# Editing an antibody Fv against a CBS domain-containing protein

The target is a CBS domain-containing protein from a Verrucomicrobiota bacterium, or possibly one domain of it: MIHNVVDFRSVKVRDVMLPSAKVVALPPDASTREAVELSASSGLDRLPVITSGGQPAGLINVLDILLEQNGNKPLANYIRRIVTTNEEESAYRVVQQLRAARLGLAAVLDRRKNFCGIVTLEDLVRYLVSSSEARA

The starting Fv, with each chain numbered sequentially: VH: QVQLQESGPGLVKPSETLSLTCAVSGYSISDVYEWGWIRQPPGKGLEWIGSIIQLEVPFYNPSLKSRVTISVDTSKNQFSLKLSSVTAADTAVYYCAGSEWDENLFGNWGQGTLVTVSS VL: QSVLTQPPSVSAAPGQKVTISCSGSSSNIGRNSVSWYQQLPGTAPKKLIYDNSNRPSGIPDRFSGSKSGTSATLGITGLQTGDEADYYCGTYLNYDAPVFGGGTKLEIK

Structure prediction before any mutation:
Amino acid sequence: MIHNVVDFRSVKVRDVMLPSAKVVALPPDASTREAVELSASSGLDRLPVITSGGQPAGLINVLDILLEQNGNKPLANYIRRIVTTNEEESAYRVVQQLRAARLGLAAVLDRRKNFCGIVTLEDLVRYLVSSSEARA
Amino acid sequence: QVQLQESGPGLVKPSETLSLTCAVSGYSISDVYEWGWIRQPPGKGLEWIGSIIQLEVPFYNPSLKSRVTISVDTSKNQFSLKLSSVTAADTAVYYCAGSEWDENLFGNWGQGTLVTVSS
Amino acid sequence: QSVLTQPPSVSAAPGQKVTISCSGSSSNIGRNSVSWYQQLPGTAPKKLIYDNSNRPSGIPDRFSGSKSGTSATLGITGLQTGDEADYYCGTYLNYDAPVFGGGTKLEIK
């Protein structure tokens, strides 16, 4: 029996990403309360900010809101830049990029620069490790 | 080719609001990831003022943040800067600039416009 | 008081080479790609280098960039009198805010 070995350098972001239809996200005009509630209900500590046009424009780390001692600031104060990659990029390269930049999440764009998914460092590493263990 | 042109009053009195517009031609403002404003005091270096991402999400330099507003008018293919409560320290050449998703930092810049804050 | 430190000036003769340094920290150059800009007198900045070492179309290969740790370097060989300009490095602070070096004036003597 011949096994096809998955070279982890050949794994594409589209193979690992959470498709945009399944992404839990905030609009830019959301409140900090909405962000915290969505984090709690989804179990996610990082939430992408998606525009009315369906494009990624920012990132919320809910811990930044929860650790704030001077409450009542608008959500806009907590929106961070979101890094982007493309669905055809090597998953291995994105792991290296996110680790070097100390980032945990990237938005995924298709060839026309439309939002098509997200990828987290944890999911990338988990996928690559699981693929390697399945070989063994 | 994308061209950017700043416009607005060249002289602003202290405590008033500096207001500039960047007109974009050769390209739809909706097709660029980030539009930003950068300033340069005479004889000094470059300082990022703020940006707007995907036409909807502004990011501002923390040192200026309470005084800055960036807005977009897609019908005119323009974006704007307002900087409130100006002082002489706000005298600078003001540039508008754009950054596409595949560039790391601003690639297309306007010609710049000098704004002097003086009584 | 730029977060990225560049020498205020450098000088060299035509035909020679020069390097311009940009020193930062783990929160900027250490995490993010570096760009370099040329600003000729009276003009807007022009991008020479992006993503540490890549040249935009139209930039001759006598301009080069590199990054090591928390520092970046612009190299210019075959210096011409038209290279007399201010040069700026740029990157992001914590991936959030664009930051620029204080600039280096290149004098061709």
């Amino acid at each position: 029996m011949i096994h096809n070995v998955v070279d982890f350098r050949s794994v594409k972001v589209r193979d690992v990403m959470l498709p945009s239809a399944k992404v839990v996200a905030l609009p830019p005009d959301a409140s900090t309360r909405e962000a915290v509630e969505l984090s709690a209900s989804s179990g996610l500590d990082r939430l992408p900010v998606i525009t009315s046009g369906g494009q990624p424009a920012g990132l919320i780390n809910v811990l930044d809101i929860l650790l704030e001692q001077n409450g009542n600031k608008p959500l806009a104060n907590y929106i961070r830049r979101i890094v982007t990659t493309n669905e055809e990029e090597s998953a291995y390269r994105v792991v290296q990029q996110l680790r070097a930049a100390r980032l945990g999440l990237a938005a995924v764009l298709d060839r026309r620069k439309n939002f098509c998914g997200i990828v987290t460092l944890e999911d990338l590493v988990r996928y690559l490790v699981s693929s390697s263990e399945a070989r063994a | 080719q994308v061209q950017l042109q700043e416009s607005g009053p060249g002289l602003v009195k202290p405590s008033e609001t500096l207001s500039l517009t960047c007109a974009v031609s050769g390209y739809s403002i909706s097709d660029v990831y980030e539009w930003g404003w950068i300033r340069q005091p005479p004889g000094k270096g470059l300082e990022w003022i703020g940006s707007i991402i995907q036409l909807e999400v502004p990011f501002y330099n923390p040192s200026l943040k309470s005084r800055v507003t960036i807005s977009v008018d897609t019908s005119k293919n323009q974006f704007s800067l307002k900087l409130s409560s100006v002082t002489a320290a706000d005298t600078a050449v003001y540039y508008c600039a754009g950054s596409e998703w595949d560039e790391n930092l601003f690639g297309n810049w306007g010609q710049g416009t000098l704004v002097t804050v003086s009584s | 008081q730029s977060v990225l430190t560049q020498p205020p000036s450098v000088s060299a003769a035509p035909g020679q080479k020069v390097t311009i340094s940009c020193s930062g920290s783990s929160s900027n150059i250490g995490r993010n790609s570096v760009s370099w800009y040329q600003q000729l007198p009276g003009t807007a900045p022009k991008k020479l280098i992006y993503d540490n070492s890549n040249r935009p179309s139209g930039i001759p290969d006598r301009f080069s960039g590199s990054k090591s740790g928390t520092s970046a370097t612009l190299g210019i060989t075959g210096l011409q009198t038209g290279d007399e300009a201010d040069y700026y490095c740029g990157t992001y602070l914590n991936y959030d805010a664009p930051v620029f070096g204080g600039g280096t004036k290149l004098e061709i003597k």

All structures and binding changes described here are computed predictions, not laboratory observations.

1. As a result of heavy p.Trp101Tyr/light p.Asn94Asp, predicted affinity increases. In CDR-H3, Trp101 rests against target Leu109 and Lys113. The smaller tyrosine keeps these contacts and adds target Thr84, suggesting a good fit against that strand. In CDR-L3, position 94 loses its backbone hydrogen bond to target Arg80 and now only grazes it. Neither edit can be credited alone, and both are carried forward.

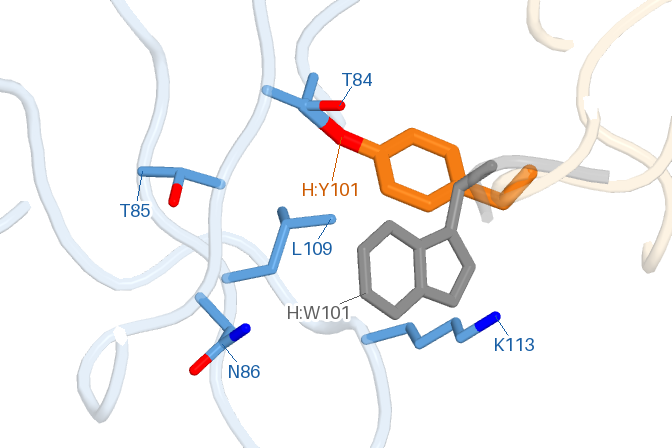
Heavy p.Trp101Tyr is shown near target Thr84, Leu109 and Lys113, with the old side chain gray, the new one orange and target residues blue. Dashes in these pictures mark polar contacts in a single prediction; some don't hold up in repeat predictions, and the text doesn't count them.

2. With heavy p.Val32Gly/p.Ile53Val included, the binder is expected to outbind the best design so far. Position 32 in CDR-H1 has no lasting target contact as either residue. Position 53 in CDR-H2 packs against target Ala57 before and after, while heavy Tyr101 loses touch with target Lys113. These contacts do not explain the gain. Both edits are kept.

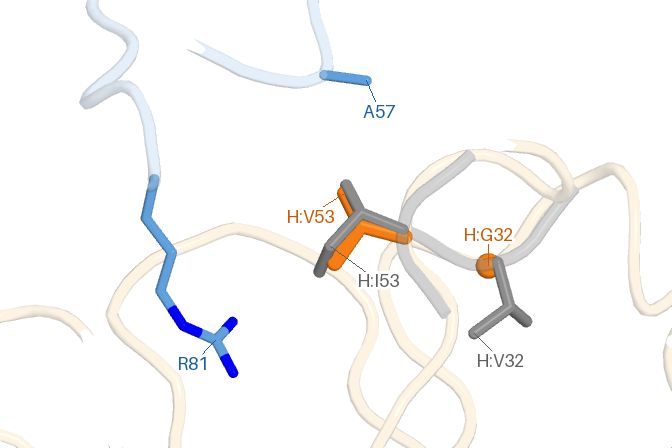
Heavy p.Val32Gly/p.Ile53Val is shown with target Ala57 and Arg81.

3. For heavy p.Gln54Phe/light p.Tyr95Asn, the prediction is a roughly neutral change. In CDR-H2, phenylalanine keeps the glutamine's contacts with target Gln55 and Ala57 and adds Pro56. In CDR-L3, Tyr95 spans target Arg81, Val83, Ala101 and Leu103, whereas asparagine reaches only Leu103. Light Ser26 and Arg31 gain hydrogen bonds to target Arg102 and Ala101, respectively. Gains may offset losses, and neither edit is adopted.

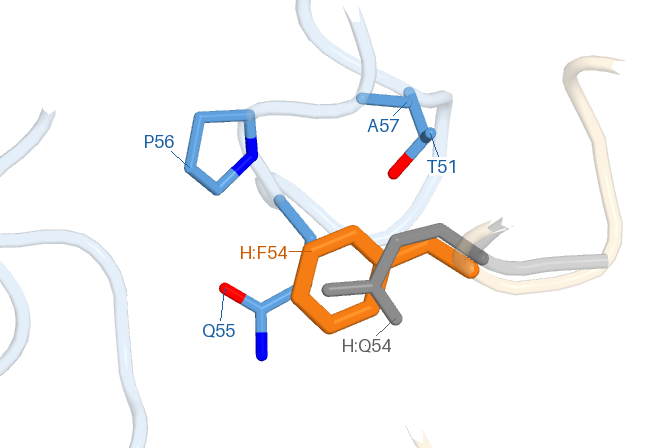
Heavy p.Gln54Phe is shown with target Gln55, Pro56 and Ala57.

4. After heavy p.Gln54Asn/light p.Tyr95Asn, modelled affinity is reduced. The shorter amide at heavy 54 still touches target Gln55 and hydrogen-bonds to the Pro56 backbone, but loses Ala57. Light Asn95 holds none of the tyrosine's contacts. This variant differs from the previous one only at heavy 54, so phenylalanine suits that position better than asparagine in this background, perhaps by covering more surface. The edits are discarded.

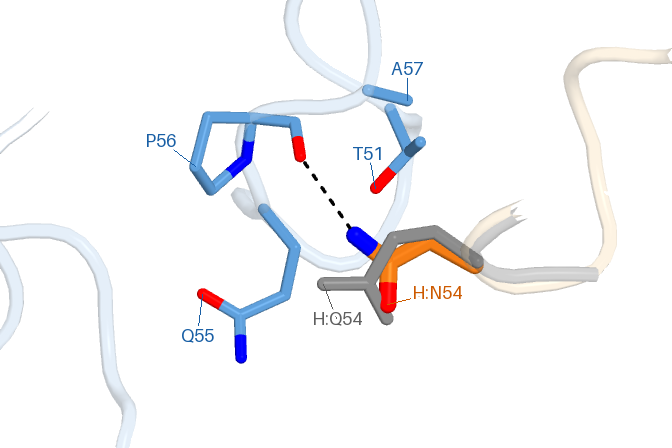
Heavy p.Gln54Asn is shown with target Gln55, Pro56 and Ala57.

5. The prediction is that heavy p.Tyr33Phe/p.Glu56Ser greatly weakens binding. Tyr33 in CDR-H1 only brushes target Pro56 and Ile82. Glu56 in CDR-H2 lies against the target's Thr51–Ser52 loop and hydrogen-bonds to Ser52, including its backbone. The variant cannot be placed reliably on the target, so its contacts are unknown. Serine may be too short to reach the loop, but the missing tyrosine hydroxyl could also matter. Neither edit is kept.

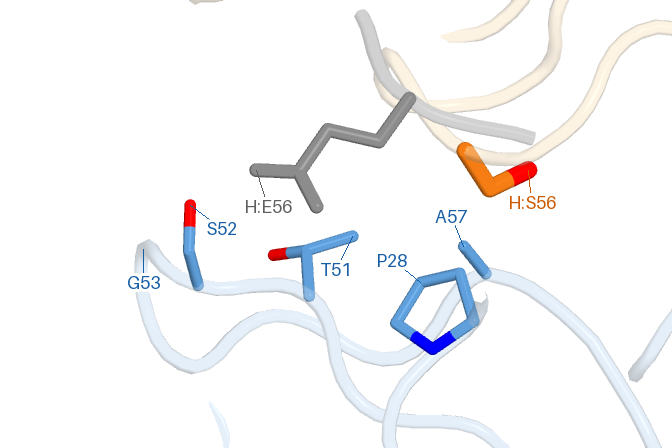
Heavy p.Glu56Ser is laid onto the earlier design's pose, near target Thr51, Ser52 and Gly53.

6. As a result of heavy p.Phe59Gln, predicted affinity decreases sharply. Phe59 in CDR-H2 lies across target Ile79, Arg80 and Arg81, and with glutamine no dependable binding arrangement emerges. An aromatic ring can pack against both isoleucine and the long arginine side chains, a role that a flexible polar amide probably cannot fill. Phenylalanine stays.

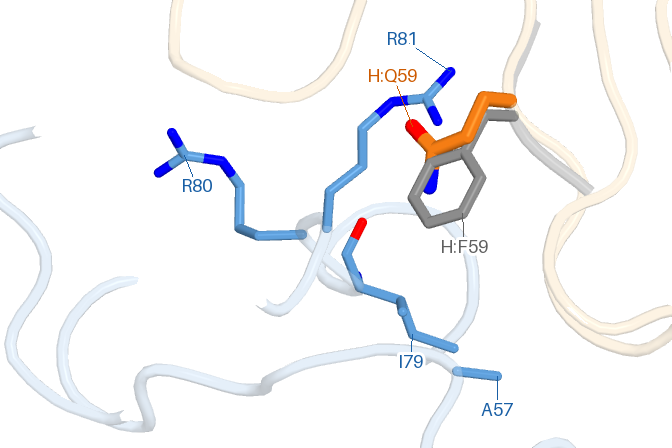
Heavy p.Phe59Gln is laid onto the earlier design's pose, near target Ile79, Arg80 and Arg81.

7. With light p.Tyr92Leu included, the binder is expected to outbind the best design so far. Tyr92 in CDR-L3 packs against target Arg81, while leucine makes no stable target contact. Light Asp96 also loses its packing and salt bridge with target Arg80. These losses do not explain the improvement, although a smaller side chain might let neighboring loops settle differently. The edit is carried forward.

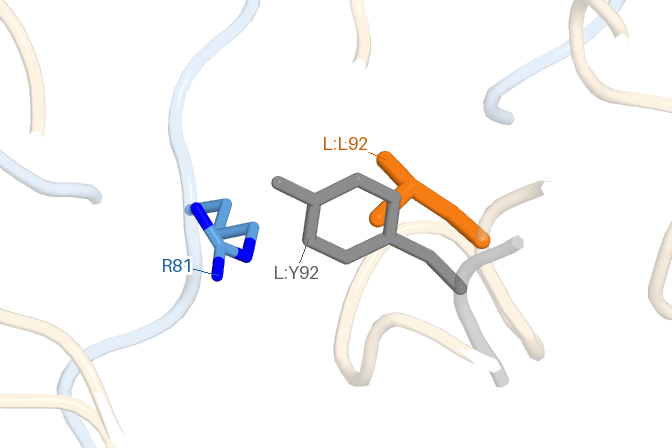
Light p.Tyr92Leu is shown with target Arg81.

8. For heavy p.Tyr33Leu/light p.Asp96Lys, the prediction is a major setback. In the best design so far, heavy Tyr33 now packs against and hydrogen-bonds to target Thr84, and leucine does neither. In CDR-L3, Lys96 keeps the backbone hydrogen bond to target Arg81 and adds a hydrogen bond to the Asn77 backbone, but brings positive charge to an arginine-rich loop. Heavy Tyr27 and Glu100 also lose their links to target Lys113. Either edit could be responsible, and both are dropped.

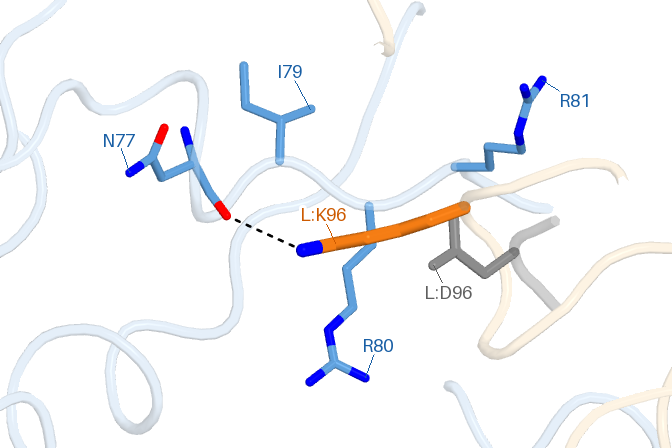
Light p.Asp96Lys is shown with target Asn77, Arg80 and Arg81.

9. After heavy p.Phe59Ile, modelled affinity is greatly reduced. Isoleucine retains target Arg81 but loses Ile79 and Arg80, and the hydrogen bonds from heavy Tyr27 to target Lys113 and heavy Tyr33 to target Thr84 disappear. Hydrophobicity alone seems insufficient here: a side chain that branches near the backbone lacks the ring's reach and flat face. The edit is not kept.

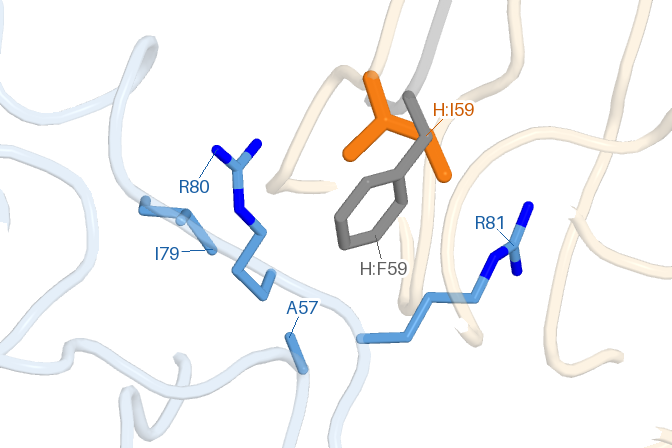
Heavy p.Phe59Ile is shown with target Ile79, Arg80 and Arg81.

10. The prediction is that light p.Asp94Ser weakens binding. In the best design so far, Asp94 makes a backbone hydrogen bond to target Arg80, whereas serine has no persistent contact. Heavy Tyr33 also leaves target Thr84. Serine has the same backbone groups, so the effect is probably indirect, through loop shape or the loss of negative charge near the target's arginines. Aspartate is retained.

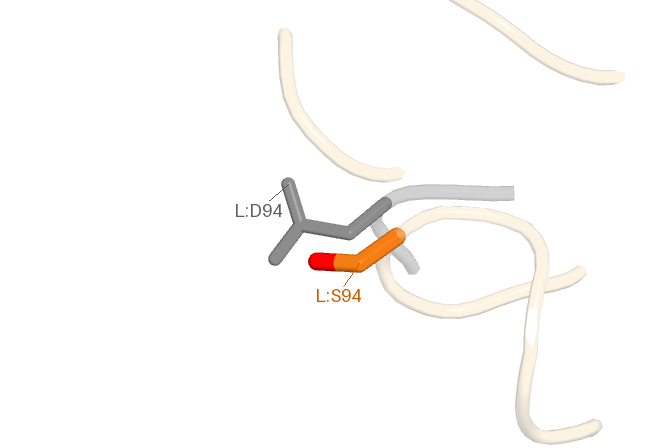
Light p.Asp94Ser is shown, with no target residue close enough to be drawn.

11. As a result of heavy p.Phe59Leu/light p.Arg31Leu, predicted affinity decreases. Heavy Leu59 preserves packing with target Ile79, Arg80 and Arg81, which may be why the loss is milder than with isoleucine. In CDR-L1, Arg31 touches target Ala100 and Arg102, despite sharing the latter's charge. Leucine removes that repulsion and trades the Arg102 contact for Ala101. The separate effects are unresolved, and neither edit is adopted.

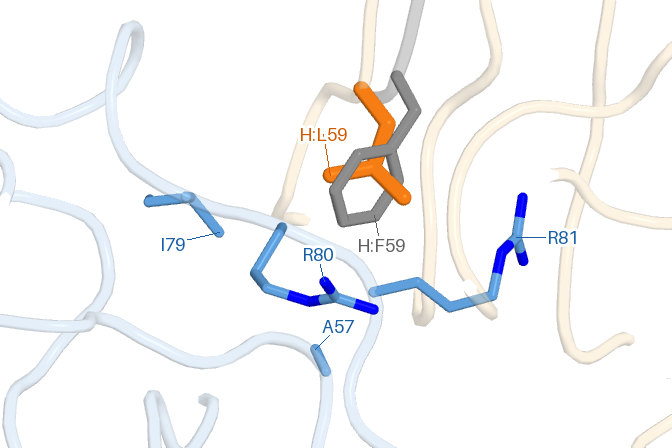
Heavy p.Phe59Leu is shown with target Ile79, Arg80 and Arg81.

12. With heavy p.Phe59Val/light p.Tyr95Asn included, the binder is expected to fall far short of the best design so far. Heavy Val59 no longer engages the target's Ile79–Arg81 stretch. Light Asn95 gives up the tyrosine's broad patch and only skims target Arg80. Shrinking both aromatic residues probably leaves this loop poorly covered, although their shares of the loss are unknown. Both edits are discarded.

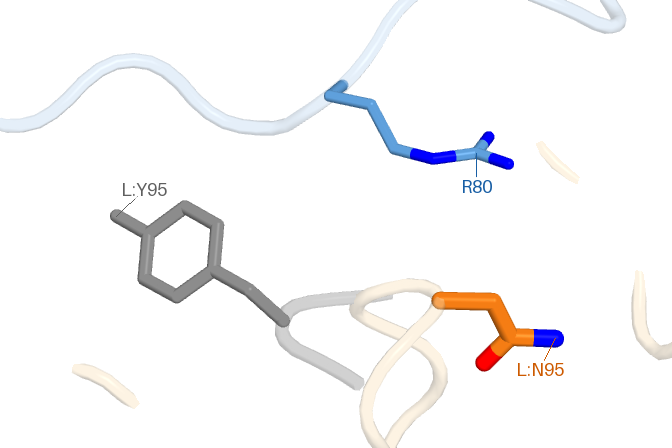
Light p.Tyr95Asn is shown near target Arg80, with the old binder laid onto the new pose.

13. For light p.Asp94Val/p.Tyr95Thr, the prediction is a large setback. Neither new residue stays in contact with the target, so the backbone hydrogen bond to target Arg80 and the packing on Arg81, Val83, Ala101 and Leu103 are lost together. Adjacent short, branched side chains may reshape CDR-L3 as well as removing its aromatic surface and some negative charge. Neither edit is kept.

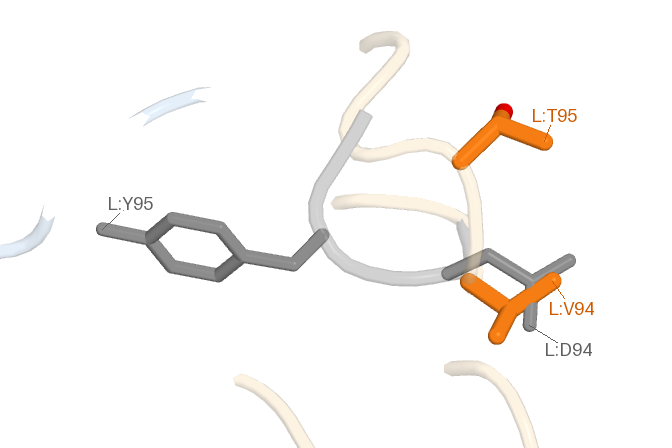
Light p.Asp94Val/p.Tyr95Thr is shown with the old binder laid onto the new pose and no target residue close enough to be drawn.

14. After heavy p.Tyr101Phe/light p.Tyr95Glu, modelled affinity is much reduced. Heavy Tyr101 now lies along target Thr84, Thr85, Asn86 and Leu109. Phenylalanine instead packs against Leu109 and Lys113, with a backbone hydrogen bond to Thr84. Light Glu95 retains only target Leu103, and its charge seems ill suited to this largely nonpolar patch. The effect of removing the heavy-chain hydroxyl is not isolated, and both edits are dropped.

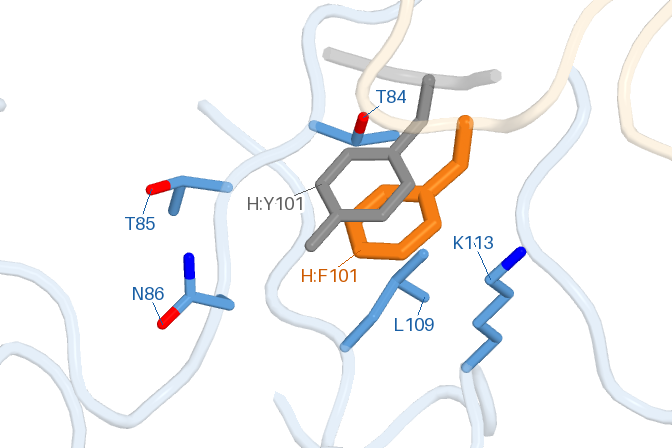
Heavy p.Tyr101Phe is shown with target Thr84, Thr85, Asn86, Leu109 and Lys113.

15. The prediction is that heavy p.Glu34Gln/p.Tyr101Arg weakens binding. In CDR-H1, Glu34 forms a salt bridge with target Arg81, which neutral glutamine replaces with a hydrogen bond. Heavy Arg101 touches and hydrogen-bonds to target Thr84 but loses Thr85, Asn86 and Leu109. Both the lost charge pairing and the reduced packing plausibly contribute. Neither edit is carried forward.

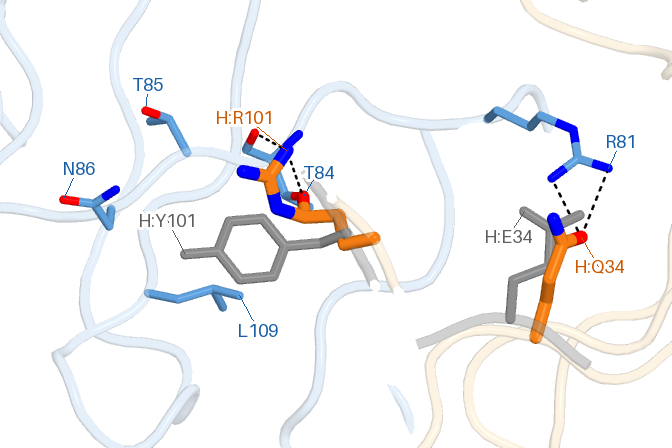
Heavy p.Glu34Gln/p.Tyr101Arg is shown with target Arg81, Thr84, Asn86 and Leu109.

The best design overall is variant 7, which carries heavy p.Val32Gly/p.Ile53Val/p.Trp101Tyr and light p.Tyr92Leu/p.Asn94Asp. It has a confidently modelled interface and is predicted to bind far better than the starting Fv.

Its sequence is: VH: QVQLQESGPGLVKPSETLSLTCAVSGYSISDGYEWGWIRQPPGKGLEWIGSIVQLEVPFYNPSLKSRVTISVDTSKNQFSLKLSSVTAADTAVYYCAGSEYDENLFGNWGQGTLVTVSS VL: QSVLTQPPSVSAAPGQKVTISCSGSSSNIGRNSVSWYQQLPGTAPKKLIYDNSNRPSGIPDRFSGSKSGTSATLGITGLQTGDEADYYCGTLLDYDAPVFGGGTKLEIK

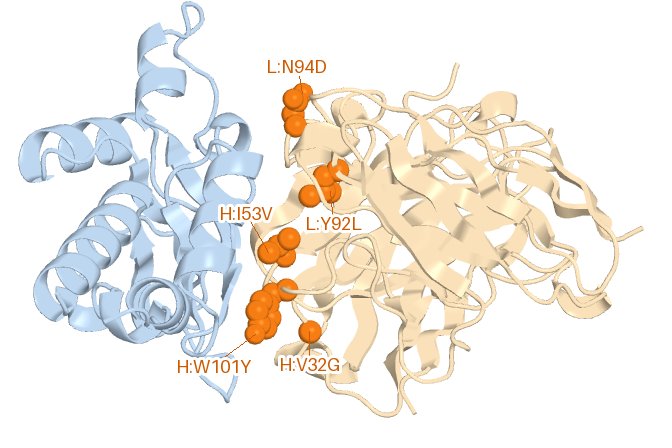
The final complex is shown with the target pale blue, the binder pale orange and the side chains that differ from the start as orange spheres.

The predictions favor a binder that meets the target's Ile79–Val83 loop with aromatic surface and negative charge. The clearest preference is for phenylalanine at heavy 59, across target Ile79, Arg80 and Arg81. Aspartate is favored over serine at light 94, and leucine over tyrosine at light 92, although the contacts do not explain the latter.

Other preferences rest on combined edits and are less certain. They include tyrosine at light 95 for target Val83, Ala101 and Leu103, and tyrosines at heavy 33 and 101 for the strand at target Thr84. Glutamate is favored at heavy 34 for target Arg81 and at heavy 56 for target Ser52. At heavy 54, glutamine is retained, and phenylalanine fares better than asparagine.

The predictions argue against glutamine or isoleucine at heavy 59 and, more tentatively, against small or acidic residues at light 95 and positive charge at light 96. They also show that an added contact need not help and a lost one need not hurt, so each edit is best judged across the whole interface.